# Mutating a minibinder against a PIN family toxin

The target was a putative toxin-antitoxin system toxin component of the PIN family from a Solirubrobacterales bacterium, possibly just one domain of it.

Target sequence: MTLRALCDTNVLVSAFIAGGPPSRVIESSIEGRVELVLADPVLGELERVLNLKLGFEPERVRNITALLINISVAQIGAPTQPVEAITGDLDDDVVLACGVNAGVHVIVSGDRRHMLPVREHSGIRIISPQALLAELLGEQ

The binder was a 68-residue minibinder that began as: DEEEEEEEEEEELGKLGQKILNVLKKILKKKEEEESDDDDDDSEILRRLYRAVARLIFRFFILLFRWQ

The two are predicted to dock like this:
Amino acid sequence: MTLRALCDTNVLVSAFIAGGPPSRVIESSIEGRVELVLADPVLGELERVLNLKLGFEPERVRNITALLINISVAQIGAPTQPVEAITGDLDDDVVLACGVNAGVHVIVSGDRRHMLPVREHSGIRIISPQALLAELLGEQ
Amino acid sequence: DEEEEEEEEEEELGKLGQKILNVLKKILKKKEEEESDDDDDDSEILRRLYRAVARLIFRFFILLFRWQ
Repeated sequence: MTLRALCDTNVLVSAFIAGGPPSRVIESSIEGRVELVLADPVLGELERVLNLKLGFEPERVRNITALLINISVAQIGAPTQPVEAITGDLDDDVVLACGVNAGVHVIVSGDRRHMLPVREHSGIRIISPQALLAELLGEQ
Repeated sequence: DEEEEEEEEEEELGKLGQKILNVLKKILKKKEEEESDDDDDDSEILRRLYRAVARLIFRFFILLFRWQ
């Protein structure tokens, strides 16, 4: 069984900027060892970060998000129902709801303040990029 | 200006890479939907090519981030 993983915005940004475990998660998705799921609210925030904080031209931003969409196995829209208050952060609660609606096994985040302390919600584990990679390596 | 043309060429290379990925994915999807042998060698070769192109594009963007 191949894990389905939803990455939060900071993991996706880190995959391109910082390298390390976030980059290895994206490479594992390309290799088919984990199935990447994208949430529209995460993609929207990613686009804003790339353009407004990092200064990328809109066409380059579109090419980056097009790559992510292409390698993903599913794309989930924003929730249409009220979102449960779980993390103490409304934006993070939306990410959790997207994960529930998409039926992912894990949500990948480095957020030690709001996301990682949740540990598990509705059968979905909230784990760091490093923890996901360790799990994938153990399955070899 | 040559620097301006190089930036435009880099953007066009990104678009070309994405077009190549789209074509490969479309071919793979078509083979799965239509009549095909489940274990045919052409599908495996296409999957490996798809993954190689996707890795190249991903690494290309990482390099662009580092040069900014």

The site was mostly helical, with a hydrophobic patch (target Phe16, Ile26, Ile30, Ile64 and Leu67) alongside polar Glu27, Glu31, Glu59, Arg60 and Asn70. The binder's first helix lay along target Glu59, Ala66 and Asn70, while its second covered the patch.

All structures and binding effects here were computed, not measured. Each mutant was made from the best design so far, and only improvements were carried forward.

## p.Ile62Val

With p.Ile62Val, predicted binding stayed about level. In the binder's second helix, Ile62 had only grazed target Ala15, Phe16 and Ser23, and valine rested against Phe16. Losing a carbon from such a lightly engaged side chain probably cost little.

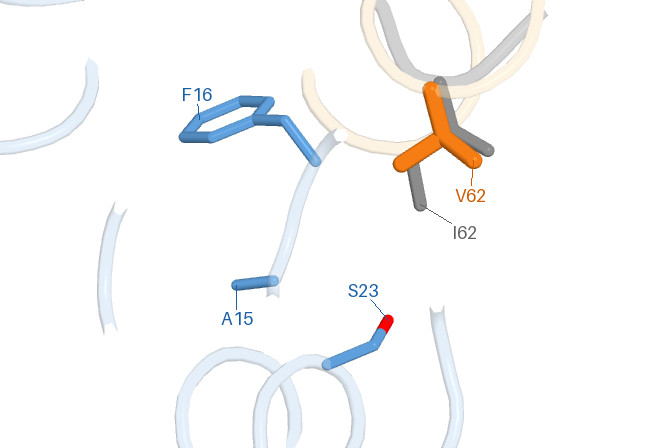
Binder p.Ile62Val, with the old side chain in gray, the new one in orange, and target Ala15, Phe16 and Ser23 in blue. Dashes in these pictures mark polar contacts in a single prediction; the text goes by what most predictions agree on, which may be fewer bonds.

## p.Leu64Met

The p.Leu64Met mutant's modelled binding paralleled that of the starting design. Both residues leaned on target Arg60 from the second helix, and either could plausibly cover the nonpolar stem of an arginine.

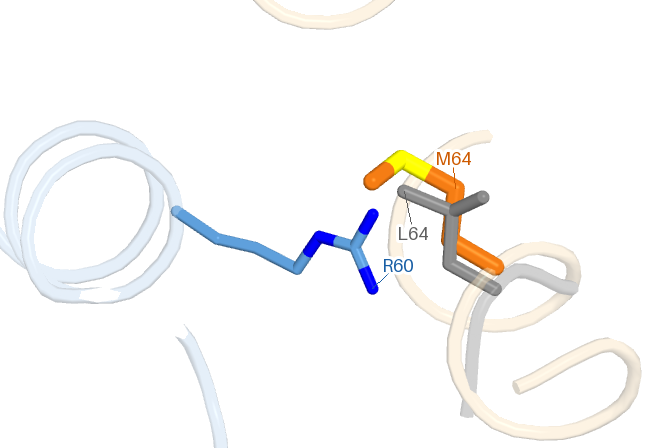
Binder p.Leu64Met beside target Arg60.

## p.Leu21Gln

Once p.Leu21Gln was present, the binder's predicted hold loosened sharply. Leu21, in the first helix, had rested against target Asn70, and the mutant could not be placed reliably. Glutamine may have removed nonpolar packing that mattered even beside a polar partner.

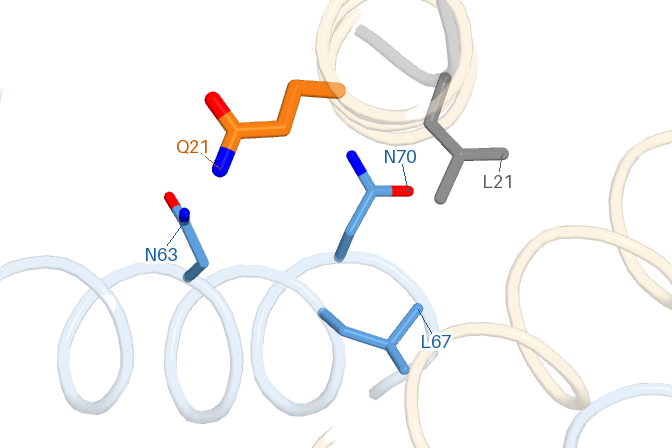
Binder p.Leu21Gln laid onto the earlier design's pose, with target Asn63, Leu67 and Asn70.

## p.Tyr50Leu

Judged against the best design so far, p.Tyr50Leu diminished predicted binding. Tyr50, in the second helix, had hydrogen-bonded to both the backbone and side chain of target Asn70. Leucine has no hydroxyl to offer, a likely reason for the loss, although the mutant's position on the target was uncertain.

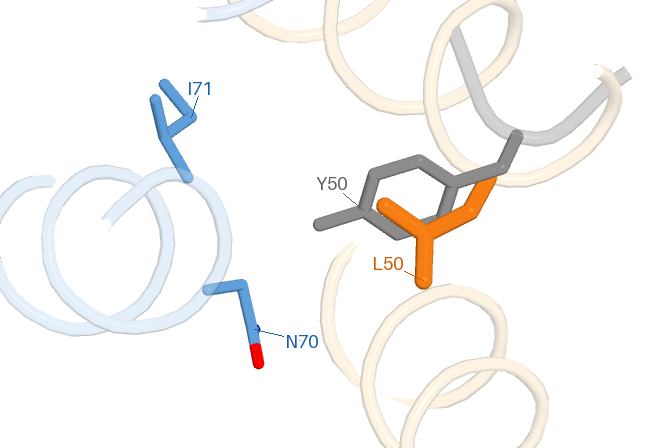
Binder p.Tyr50Leu with target Asn70 and Ile71.

## p.Phe61Trp

For p.Phe61Trp, computed binding hardly moved. This second-helix position kept target Phe16, Asn63 and Ile64 as partners while trading Leu67 for Arg60. The site apparently had room for a larger aromatic ring without rewarding it.

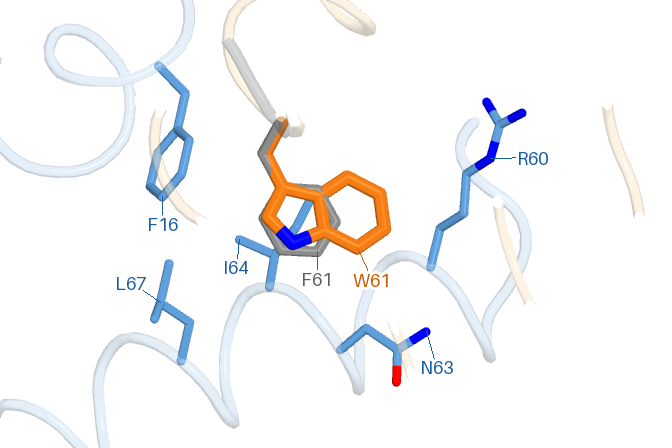
Binder p.Phe61Trp among target Phe16, Arg60, Asn63, Ile64 and Leu67.

## p.Arg55Lys

The p.Arg55Lys mutant roughly matched the best design so far in predicted binding. Lysine preserved this second-helix position's contact with target Ile30 and added a salt bridge to Glu31. Elsewhere, binder Glu10 paired with target Arg60, while binder Phe58 lost contact with Ile30, so gains and losses may have cancelled.

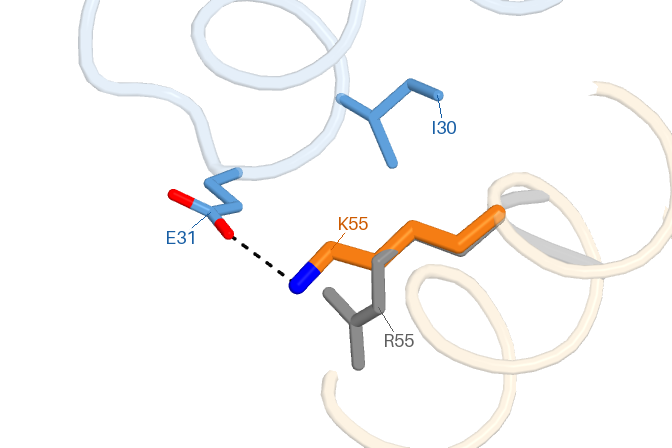
Binder p.Arg55Lys with target Ile30 and Glu31.

## p.Arg55Val

With p.Arg55Val in place, the modelled grip weakened. Valine still touched target Ile30, so the contacts alone did not explain it. Since lysine was tolerated, a long, positive side chain may have suited the nearby target glutamates, and valine is also a poorer helix former.

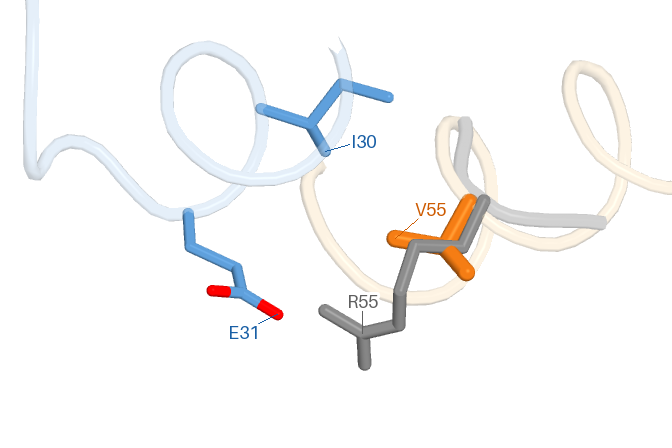
Binder p.Arg55Val with target Ile30 and Glu31.

## p.Phe58Arg

Compared with the best design so far, p.Phe58Arg greatly reduced predicted binding. From the second helix, Phe58 had nestled among target Ala15, Phe16, Ser23, Ile26, Glu27, Ile30 and Leu67. No dependable arrangement emerged for the mutant, presumably because this largely nonpolar pocket was a costly place to bury a charge.

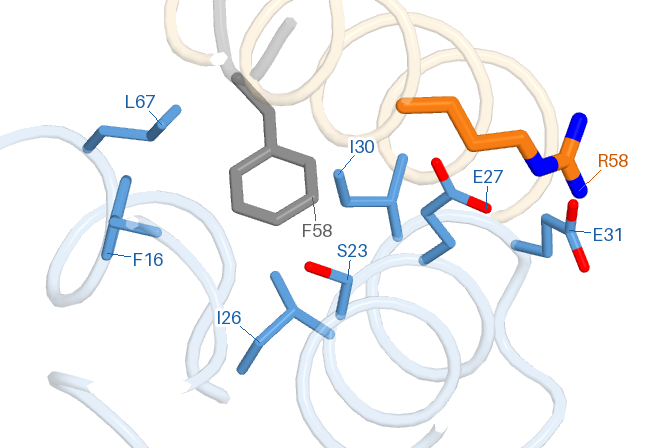
Binder p.Phe58Arg laid onto the earlier design's pose, with target residues including Phe16, Ile26, Ile30 and Leu67.

## p.Ala54Val

With p.Ala54Val, predicted binding fell steeply. Ala54 had set its methyl group against target Ile30 from the second helix, and the mutant had no trustworthy placement. A branched side chain may have been too bulky where binder and target came so close.

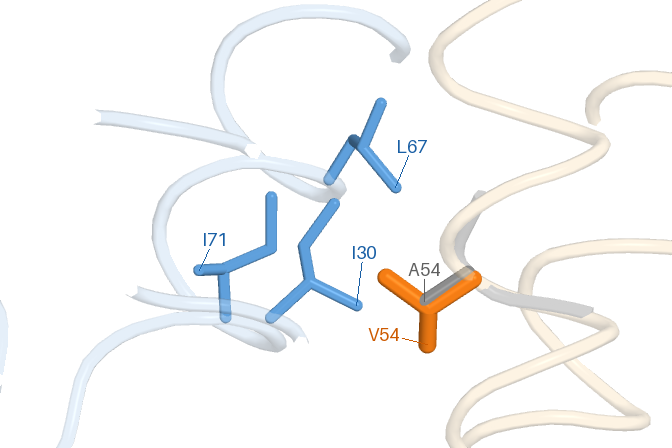
Binder p.Ala54Val with target Ile30, Leu67 and Ile71.

## p.Asn22Ser

The p.Asn22Ser mutant's computed binding was on a par with the starting design's. Serine retained the hydrogen bond from this first-helix position to target Asn70, suggesting that a shorter polar side chain was enough.

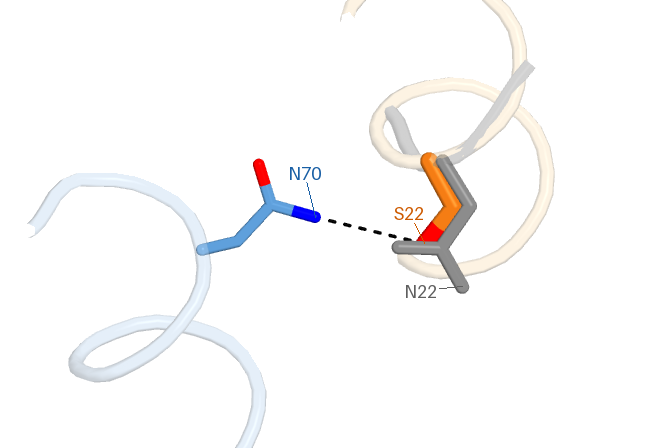
Binder p.Asn22Ser beside target Asn70.

## p.Lys15His

When p.Lys15His was present, the predicted hold remained much the same. Lys15, in the first helix, had lain against target Glu59 and formed a salt bridge with it, whereas histidine found no lasting partner. Meanwhile, binder Glu10 paired with target Arg60 and binder Glu11 touched Glu59. The original bridge was either dispensable or compensated.

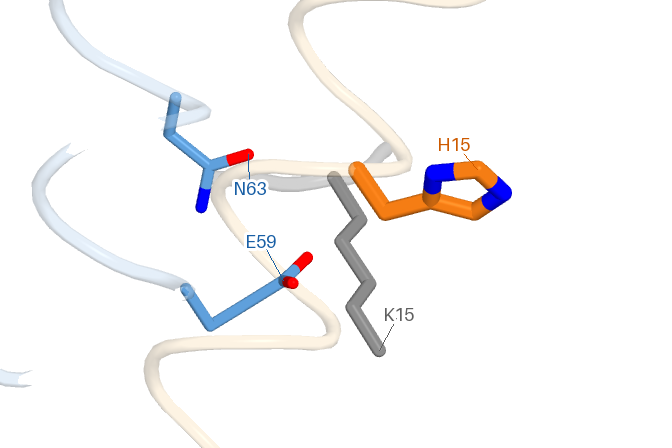
Binder p.Lys15His with target Glu59 and Asn63.

## p.Gln18Ile

Judged against the starting design, p.Gln18Ile greatly improved predicted binding, and this mutant became the best design so far. Gln18, in the first helix, had touched target Ala66, while isoleucine reached Leu67 too. Covering these nonpolar residues with a hydrophobic side chain in place of an amide probably drove the gain.

Binder Glu10 and Glu11 also formed salt bridges with target Arg60, and Glu11 packed against it. The Glu10 bridge had appeared in several neutral mutants, so it was unlikely to be the main cause.

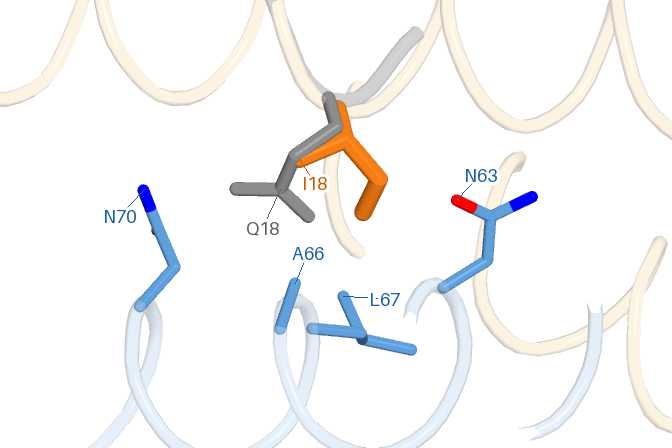
Binder p.Gln18Ile with target Asn63, Ala66, Leu67 and Asn70.

## p.Ala54Ser

On adding p.Ala54Ser to the Ile18 design, predicted binding went down. Serine still met target Ile30, and binder Ile18 gained contact with target Asn63. A hydroxyl may have been unwelcome against isoleucine, which, together with the valine result, suggested that this position needed to be both small and nonpolar.

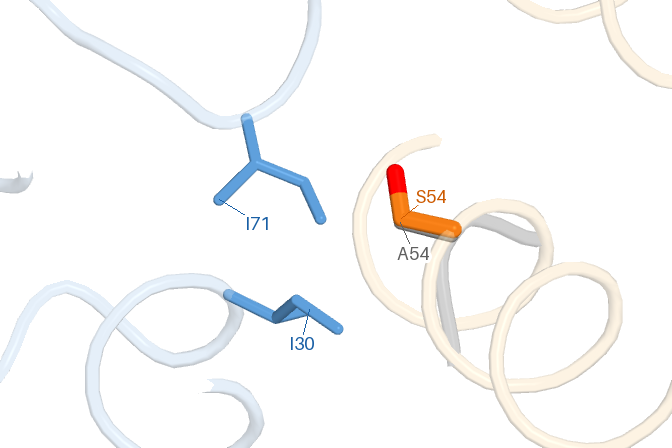
Binder p.Ala54Ser with target Ile30 and Ile71.

## p.Ile62Val in the Ile18 design

This p.Ile62Val mutant paralleled the best design so far in modelled binding. Binder Ile62 now sat against target Phe16, and valine did likewise. Either branched hydrophobic residue seemed adequate, and isoleucine stayed.

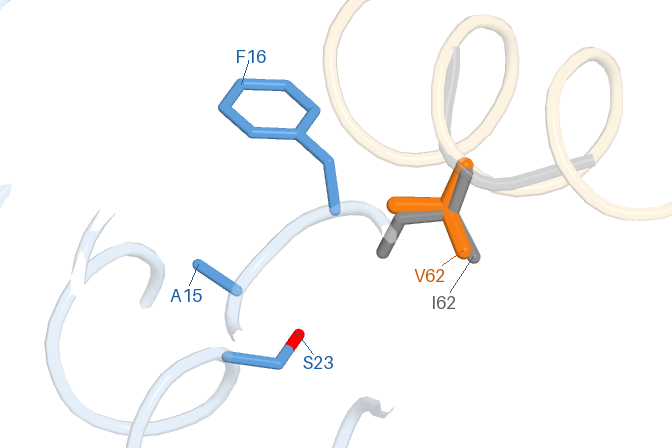
Binder p.Ile62Val with target Ala15, Phe16 and Ser23.

## p.Phe65Ile

With p.Phe65Ile present, the predicted hold tightened, and the mutation joined p.Gln18Ile in the best design so far. Near the end of the second helix, Phe65 had contacted target Phe16, Ile17, Leu50, Phe56 and Ile64, of which isoleucine kept only Phe16 and Phe56. Salt bridges from binder Glu10 to target Arg60 and binder Lys15 to target Glu59 disappeared, as did binder Leu64's contact with Arg60.

These losses did not explain the improvement. Perhaps the smaller hydrophobic side chain fitted against the target's rings with less strain.

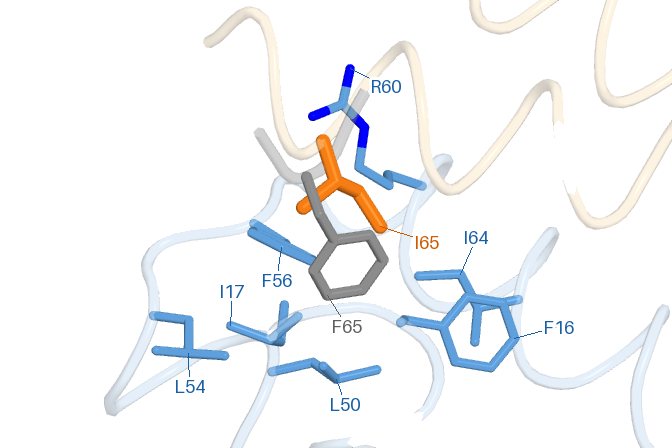
Binder p.Phe65Ile with target residues including Phe16, Ile17, Leu50, Phe56 and Ile64.

## p.Lys25Glu

Relative to the best design so far, p.Lys25Glu weakened predicted binding. Lys25, in the first helix, had rested on target Asn70 and hydrogen-bonded to the backbones of Asn70 and Ser72. Glutamate merely brushed Asn70, probably because a carboxylate cannot donate hydrogen bonds to backbone carbonyls. Binder Arg51 also shifted its hydrogen bond from the backbone of target Glu31 to that of Ile30.

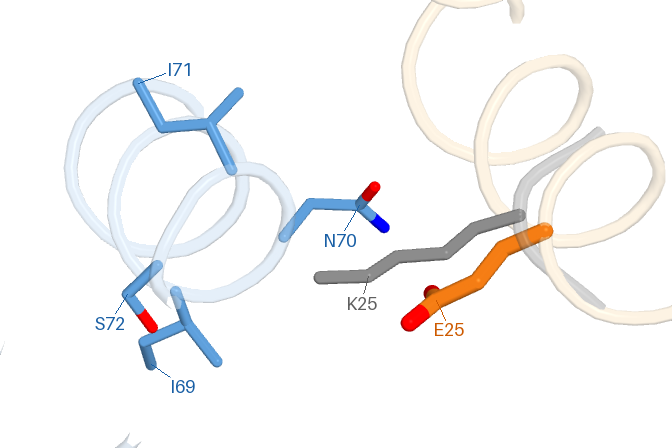
Binder p.Lys25Glu with target Ile69, Asn70, Ile71 and Ser72.

## The final design: p.Gln18Ile + p.Phe65Ile

The best design overall carried p.Gln18Ile + p.Phe65Ile. Its predicted binding was far better than the starting design's, and its interface was modelled with confidence.

Final sequence: DEEEEEEEEEEELGKLGIKILNVLKKILKKKEEEESDDDDDDSEILRRLYRAVARLIFRFFILLIRWQ

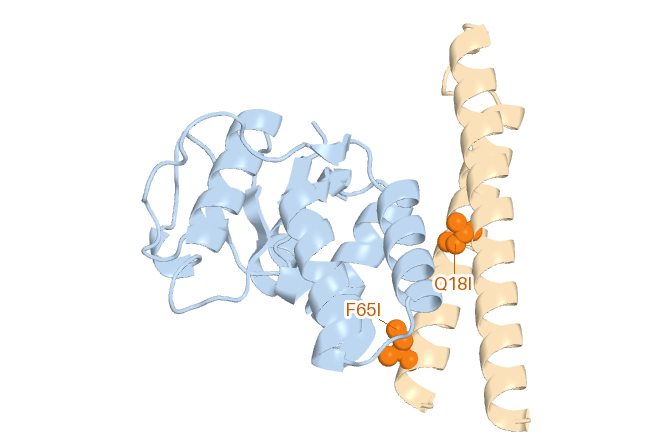
The final complex, with the target in pale blue, the binder in pale orange, and the side chains from p.Gln18Ile + p.Phe65Ile as orange spheres.

## What this target wanted from a binder

The predictions favored a hydrophobic centre, with binder Phe58 in the pocket around target Phe16, Ile26 and Leu67, and tiny Ala54 against target Ile30. They preferred isoleucine at binder position 18, over target Ala66 and Leu67, and at 65, against target Phe16 and Phe56. Either tested aromatic served at binder position 61, as did isoleucine or valine at 62.

Around target Asn70, they favored binder Leu21 for packing, Tyr50 and Lys25 as hydrogen bond donors, and a small polar residue at 22. Near target Glu31, arginine or lysine suited binder position 55.

The binder changes to avoid, going by these predictions, were a charge at 58, added bulk or polarity at 54, a polar amide at 21, leucine at 50, valine at 55 and an acid at 25.